Side-chain swaps in a minibinder designed against a sulfurtransferase

The target was a sulfurtransferase from Gammaproteobacteria.

Target sequence: MNPARRITWPRDADGFLLDWHDWNESCAELLASEEHLVLTPAHHEILLMLRAYYARHAHSPAMRALVSLTRRELGPDKGRSIYLLQLFPGSPARLASKIAGLPKPEHCL

Starting minibinder: GMSREELEERREELEMDLEDPQIMFVVAQQESRRALREARRRRAELGGAAAEAEAEVRRRVAAYLGSHAQDIVTTLRELREVERQL

Co-folded model of the target and the binder:
């Protein structure tokens, strides 16, 4: 009988997932918990939107692009910078991309 | 030029549009504080060899915040011009 193995997700030095294909709900919950964030359905719709975007464009959107994307995909009420900041405090584009298992946005400090 | 009704609509648009650059400036400030903390930590750990790296982060932060502040100024200038015409 093989000893049980703990599931791990390889990460870079900043805690970002190395292979975005490894991502699943358990991974998202782990990443969010490290940031002291409890994921709600509102968070999940942003995370899935970001992953679909990344699948098409091969990069994570920076803040302006994220607001525009959210407005286009989820409507003008959700496509507001304050809405995203409330869901993902601090740096919304960086934090949402991290929890979505995606690379850092371009033009992030 | 624009009618009074058109100017009033433009003012409302600009007032709503100002929220995003203000929030983006707040976000840029938070990102800048993180970057500066990291640069100072590296300098404390590595000493003088990291001094030029910290100076470069300070220069990048200044430019980054300046560009976001300019977005606010640009929106405010247009809003002020519309208000002057009313």
């Amino acid at each position: 009988m093989n000893p049980a193995r703990r599931i791990t997700w390889p990460r870079d030095a900043d805690g970002f997932l190395l292979d975005w294909h490894d991502w699943n709900e358990s991974c998202a919950e782990l990443l969010a918990s490290e940031e002291h964030l409890v994921l709600t359905p509102a968070h999940h719709e942003i995370l899935l939107m970001l992953r679909a975007y990344y699948a098409r464009h091969a990069h994570s959107p920076a803040m302006r692009a994220l607001v525009s994307l959210t407005r286009r995909e989820l409507g003008p009420d959700k496509g507001r910078s304050i809405y995203l900041l409330q869901l993902f405090p601090g740096s919304p584009a960086r934090l949402a991309s991290k929890i979505a298992g995606l690379p850092k946005p371009e033009h992030c400090l | 030029g624009m009618s009074r009704e058109e100017l009033e609509e433009r003012r409302e648009e600009l007032e709503m549009d100002l929220e995003d650059p203000q929030i983006m400036f707040v976000v840029a400030q938070q990102e800048s504080r993180r970057a500066l903390r990291e640069a100072r930590r590296r300098r404390a750990e590595l000493g003088g060899a990291a001094a030029e790296a910290e100076a470069e982060v300070r220069r990048r932060v200044a430019a980054y915040l300046g560009s976001h502040a300019q977005d606010i100024v640009t929106t405010l200038r247009e809003l002020r011009e519309v208000e002057r015409q009313l």

All structures and binding effects were computed; none was measured.

Introduced into the starting design, which served as the template, p.Val27His/p.Glu31Tyr/p.His68Trp produced a loss in predicted binding. In binder helix 1, Val27 had packed against target Ser91 and Pro92, and Glu31 had hydrogen-bonded to Ser91; His68, in helix 2, only grazed target Arg64. The mutant could not be placed reliably, possibly because the larger rings crowded these sites.

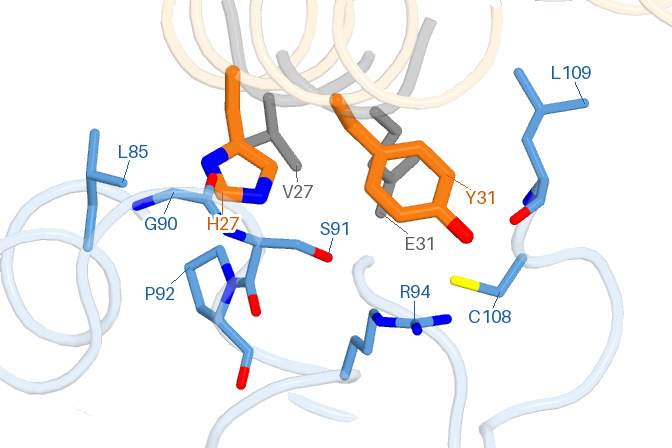
Binder p.Val27His/p.Glu31Tyr laid onto the template's pose near target Ser91 and Pro92, with old side chains gray, new ones orange and target residues blue. Throughout, dashed lines are the polar contacts of just the one model drawn; the description keeps to bonds found in a majority of the models.

For p.Ile23Tyr/p.Met24Trp/p.Arg34Tyr, predicted affinity was sharply down, and no dependable binding mode emerged. In binder helix 1, Ile23 had rested on target Ser81 and Ile82, and Met24 on Met63, Arg64 and Val67. Binder Arg34 had hydrogen-bonded to the backbone of target Leu109. Rigid aromatic rings may have fitted poorly where aliphatic side chains had sat.

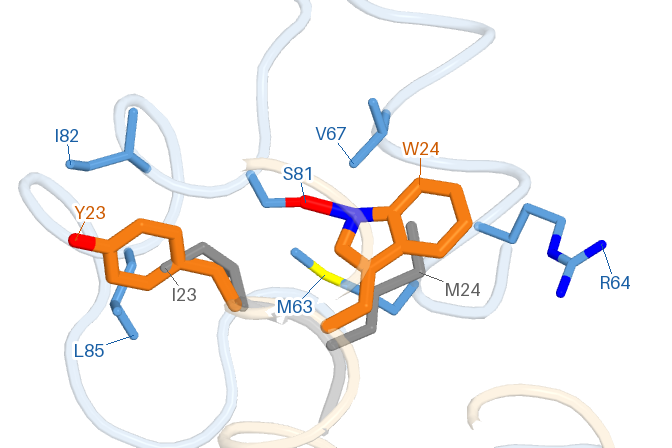
Binder p.Ile23Tyr/p.Met24Trp with target Met63, Arg64, Ser81 and Ile82.

Evaluated next, p.Met24Ile/p.Ser32Phe/p.His68Tyr was predicted to bind far more weakly than the template, and its placement was uncertain. Binder Ser32 and His68 had merely brushed target Leu109 and Arg64, respectively. Branched isoleucine may have lacked methionine's reach toward target Met63, although either new ring could also have interfered.

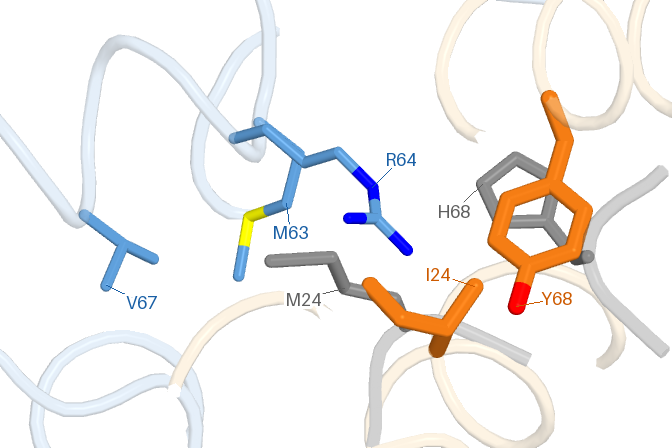
Binder p.Met24Ile/p.His68Tyr with target Met63, Arg64 and Val67.

The binder was changed by p.Glu31Arg/p.Arg34Met/p.Arg60Gln, and severe impairment of predicted binding followed. The swaps replaced the binder's hydrogen-bond partner for target Ser91 and two arginines that contacted target Leu109, at the chain's end. Methionine removed a positive charge beside target Arg94, but Arg31 added one nearby. No trustworthy pose was available to separate these effects.

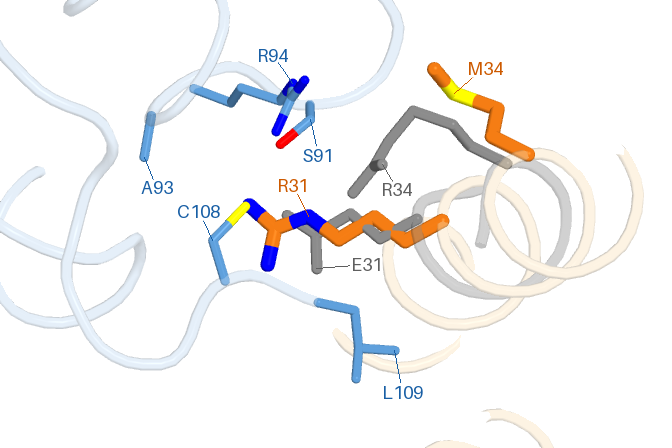
Binder p.Glu31Arg/p.Arg34Met laid onto the template's pose near target Ser91, Arg94 and Leu109.

In the same template, p.Arg34Phe/p.Arg58Glu produced a large gain in predicted binding. Binder Arg34 had held a like charge close to target Arg94, whereas Phe34 packed against that residue. Binder Glu38 gained salt bridges to target Arg94 and Lys104, and Val27 reached target Met63. Hydrogen bonds to target Ser91 and the backbones of Ser81 and Leu109 were lost. Replacing repulsion with an aromatic face, a good partner for arginine, plausibly helped. Binder position 58 made no lasting contact with either side chain, but its contribution was not isolated. This mutant became the template.

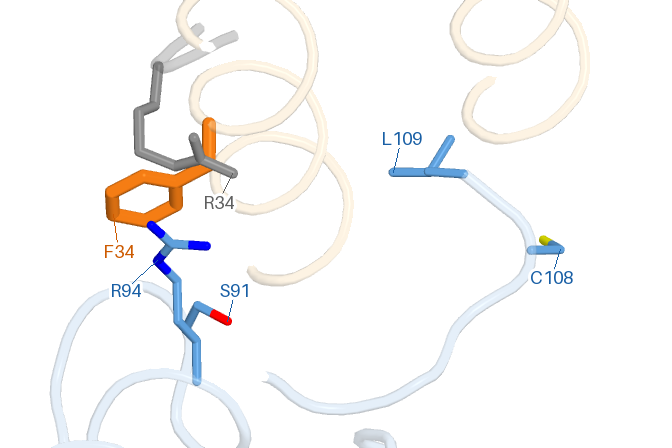
Binder p.Arg34Phe with target Ser91, Arg94, Cys108 and Leu109.

Predicted affinity for p.Phe34Lys/p.Ala63Gly was down. Binder Lys34 lost the packing on target Arg94, perhaps repelled by it, while Gly63 in helix 2 newly grazed target His107. The binder shifted: its Asp17 and Asp20 formed salt bridges with target Arg71, but its Glu19 and Ile23 lost packing on target Ile82 and Ser81, respectively. The template was kept.

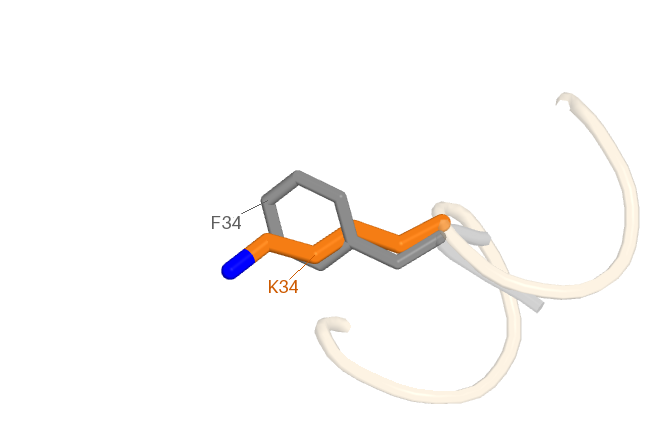
Binder p.Phe34Lys, with the template laid onto the mutant's pose and no target residue near enough to draw.

On evaluation, p.Glu31Met/p.Ala55Arg/p.Arg84Ala bound far more weakly than the template in the prediction and had no reliable pose. Binder Glu31 had only skimmed target Met63, Ser91 and Leu109, and binder Ala55 and Arg84 had no persistent contacts. These sparse interactions did not explain the loss.

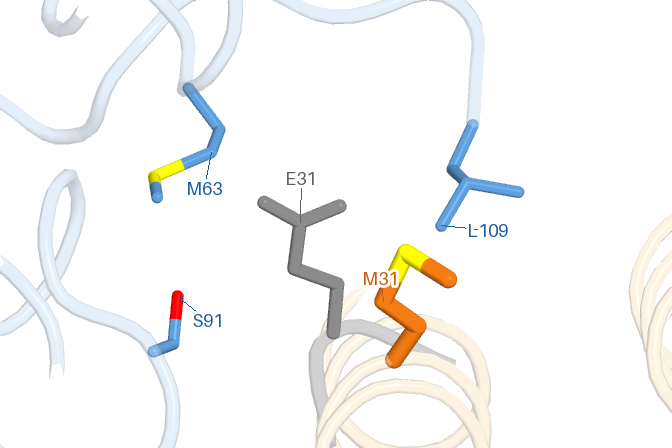
Binder p.Glu31Met laid onto the template's pose near target Met63, Ser91 and Leu109.

Changing the binder by p.Gln30Leu/p.Ala63Gly greatly impaired modelled binding and left its position unresolved. Binder Gln30 had lain against the target loop at Gly90 and Ser91, whereas binder Ala63 had no regular partner. Exposed backbone and a serine hydroxyl may suit a polar amide better than leucine, but the swaps were not separated.

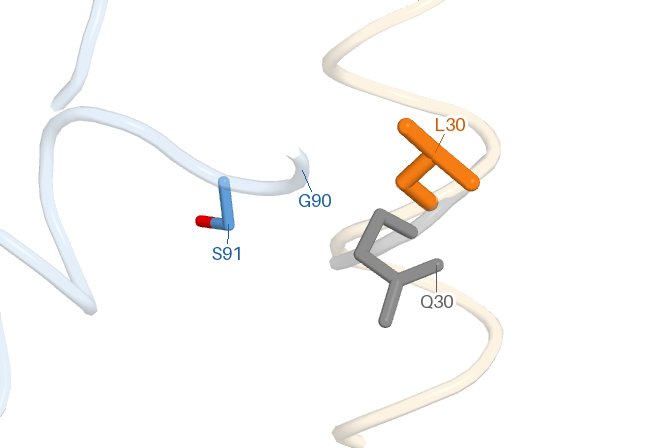
Binder p.Gln30Leu with target Gly90 and Ser91.

Introducing p.Met24Glu/p.Phe34Trp/p.Tyr64Ser produced a large loss in predicted binding. Binder Glu24 traded packing on target Met63 and Arg64 for a salt bridge to Arg64 and a hydrogen bond to Ser81. Binder Trp34 still packed on target Arg94, but the Glu38 bridge to that arginine disappeared. Binder Ser64 lost the tyrosine's contacts with target Cys108 and Leu109. The added polar bonds, including a restored one from binder Glu31 to target Ser91, apparently did not repay these losses.

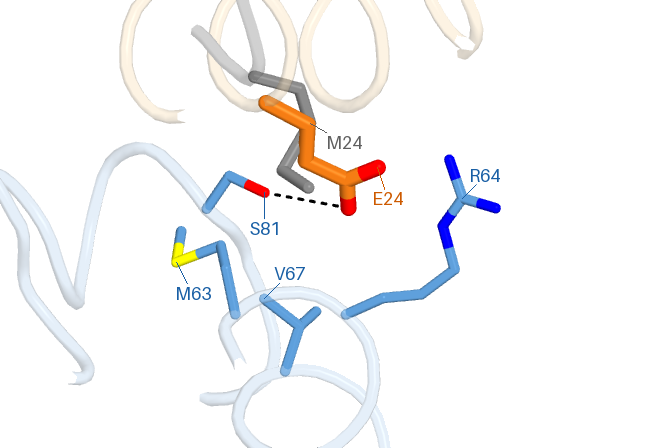
Binder p.Met24Glu with target Met63, Arg64, Val67 and Ser81.

For p.Val27Glu/p.Phe34Asn/p.Tyr64Ala, expected affinity fell steeply, and no convincing complex was obtained. Three binder packing residues were replaced at once: Val27 on target Met63 and Pro92, Phe34 on Arg94, and Tyr64 on Cys108 and Leu109. Losing both rings and putting a charge against a nonpolar patch were each likely to be costly.

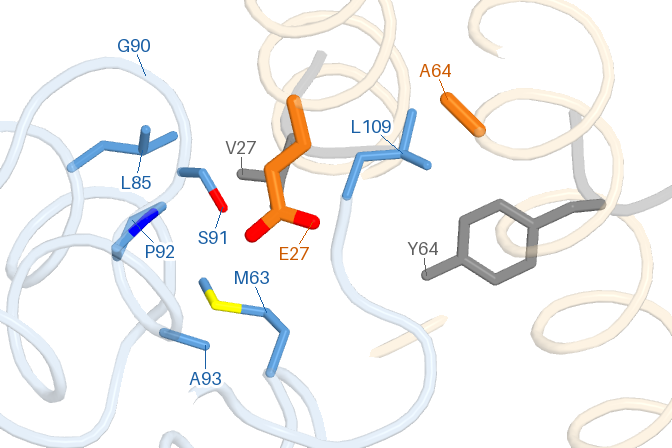
Binder p.Val27Glu/p.Tyr64Ala with target Met63, Pro92 and Leu109.

When evaluated, p.Ile23Leu/p.Arg60Met was predicted to bind much more weakly than the template. Binder Leu23 packed on target Ser81, Ile82 and Leu85, as isoleucine had, and Met60 settled on target Leu109, which arginine had scarcely reached. Binder Val27 gained target Leu85, while Glu19 lost its packing on target Ile82. Such modest changes did not account for the size of the loss.

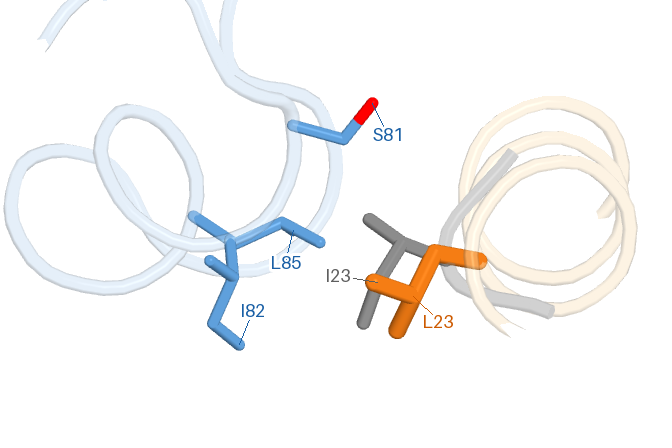
Binder p.Ile23Leu with target Ser81, Ile82 and Leu85.

The binder was altered by p.Val27Ser/p.Val61Glu, which strongly impaired computed binding and gave no credible pose. Binder Val27 had covered target Met63 and Pro92, and Val61 had lightly touched target Leu109. A small hydroxyl and a carboxylate were probably poor partners for these nonpolar surfaces.

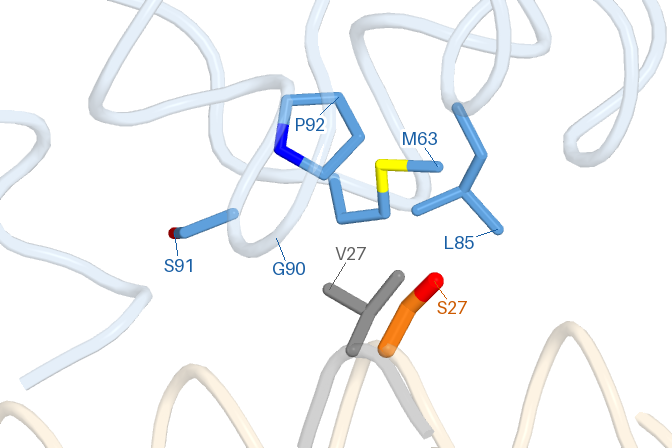
Binder p.Val27Ser with target Met63, Leu85 and Pro92.

Placed in the template, p.Ala35Arg/p.Glu38Gln/p.Arg41Glu produced a large predicted loss of binding, with the pose left in doubt. Binder Ala35 had packed on target Leu109, Glu38 had bridged to target Arg94 and Lys104, and Arg41 to target Asp14. Neutralizing one charge and reversing the other presumably dismantled these salt bridges, while Arg35 may have been too bulky.

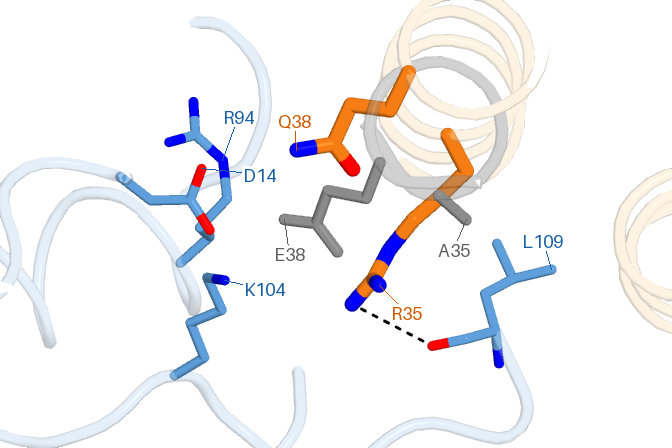
Binder p.Ala35Arg/p.Glu38Gln with target Asp14, Arg94, Lys104 and Leu109.

Modelled affinity for p.Met24Asp/p.Tyr64Trp was far down, and the binder had no well-defined position. Short, charged aspartate was unlikely to reproduce the packing of binder Met24 on target Met63 and Arg64. Tryptophan may also have been too large for the place binder Tyr64 had held against target Cys108 and Leu109.

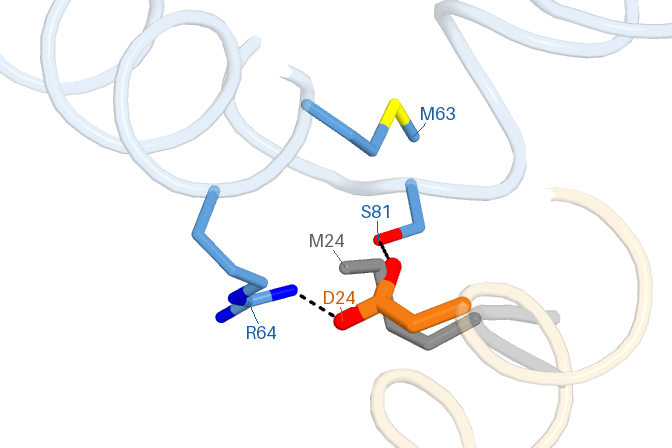
Binder p.Met24Asp with target Met63, Arg64 and Ser81.

Upon evaluation, p.Pro21Ala/p.Phe25Tyr/p.Ala63Gly was predicted to bind far more strongly than the template. None of these binder positions held a lasting target contact before or after. Elsewhere, binder Arg37 approached the like charge of target Arg94, and Glu19 lost its packing on target Ile82, so the contacts did not explain the gain. Removing a proline may have regularized helix 1, which carried most of the interface, but no swap was tested alone, and Gly63 had also appeared in two losing mutants. All three were carried into the new template.

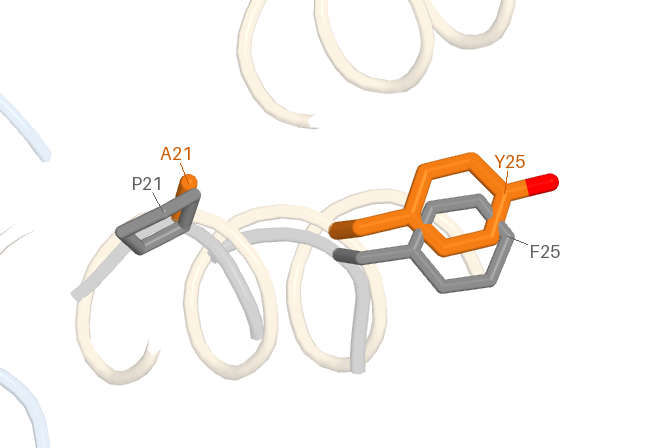
Binder p.Pro21Ala/p.Phe25Tyr, with no target residue near enough to draw.

This template was changed by p.Met24Trp/p.Glu31Gln, and predicted binding was heavily impaired, with no dependable placement. Binder Glu31 had only marginal contact with target Met63, Ser91 and Leu109, whereas Met24 had packed on Met63 and Arg64. As every mutant replacing Met24 had lost ground, its flexible, unbranched side chain seemed the likelier loss, although it was never swapped alone.

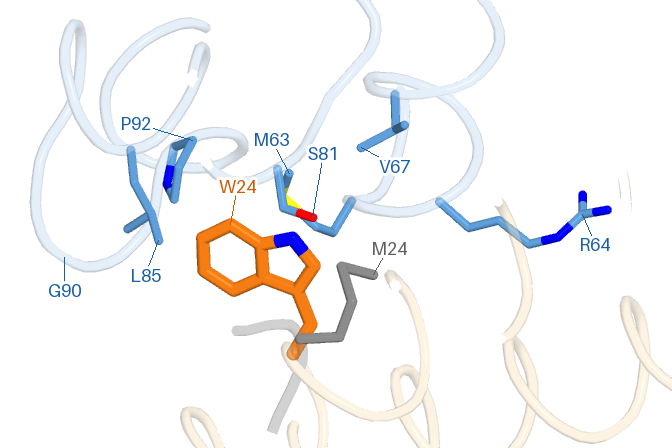
Binder p.Met24Trp with target Met63, Arg64, Val67 and Ser81.

Introduced into the template, p.Glu31Asp/p.Phe34Glu/p.Glu38Asp produced a loss in predicted binding. Binder Asp31 hydrogen-bonded to target Ser91, and Glu34 kept the packing on target Arg94 while adding a salt bridge. Binder Asp38 retained the bridges to target Arg94 and Lys104, still close to the like charge of Asp14, and binder Arg42 moved near target Lys104. That new repulsion, or the cost of stripping water from clustered carboxylates, may have outweighed the added bonds.

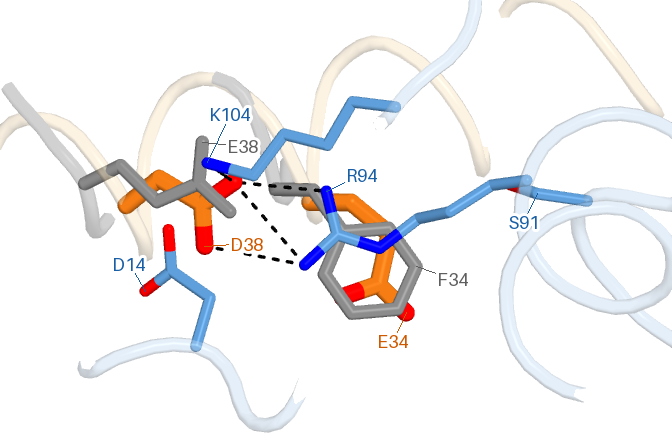
Binder p.Phe34Glu/p.Glu38Asp with target Asp14, Ser91, Arg94 and Lys104.

The best design overall carried p.Pro21Ala/p.Phe25Tyr/p.Arg34Phe/p.Arg58Glu/p.Ala63Gly. It had a confidently modelled interface and was predicted to bind far better than the starting design.

Final sequence: GMSREELEERREELEMDLEDAQIMYVVAQQESRFALREARRRRAELGGAAAEAEAEVERRVAGYLGSHAQDIVTTLRELREVERQL

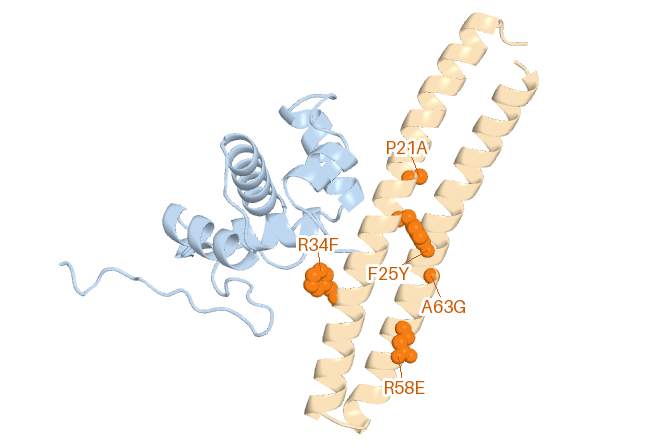
The final complex, with the target pale blue, the binder pale orange and side chains that differ from the start as orange spheres.

The predictions favored a binder whose first helix laid moderately sized nonpolar side chains on the target: Ile23 on Ser81 and Ile82, Met24 on Met63 and Arg64, and Val27 on Met63 and Pro92. Polar Gln30 lay on the target's Gly90–Ser91 loop. Against target Arg94, phenylalanine fared best at binder position 34; other uncharged residues there appeared only in losing mutants. Target Leu109 was enclosed by small Ala35 and by Arg60, Val61 and aromatic Tyr64 from the binder's second helix.

Complementary charges completed the favored interface, pairing binder Glu19 with target Arg80, Glu38 with Arg94 and Lys104, Arg41 with Asp14, and Asp71 with Arg64, while binder Asp20 hydrogen-bonded to target Ser81. Alanine at 21 and tyrosine at 25 accompanied a predicted gain without steady target contact. The predictions disfavored bulky rings or polar groups at binder positions 23, 24 and 27 wherever these were tried, as well as a positive charge at 34, replacement of Tyr64, and trading packing for extra polar bonds. Because every mutant combined several swaps, these preferences remained inferences.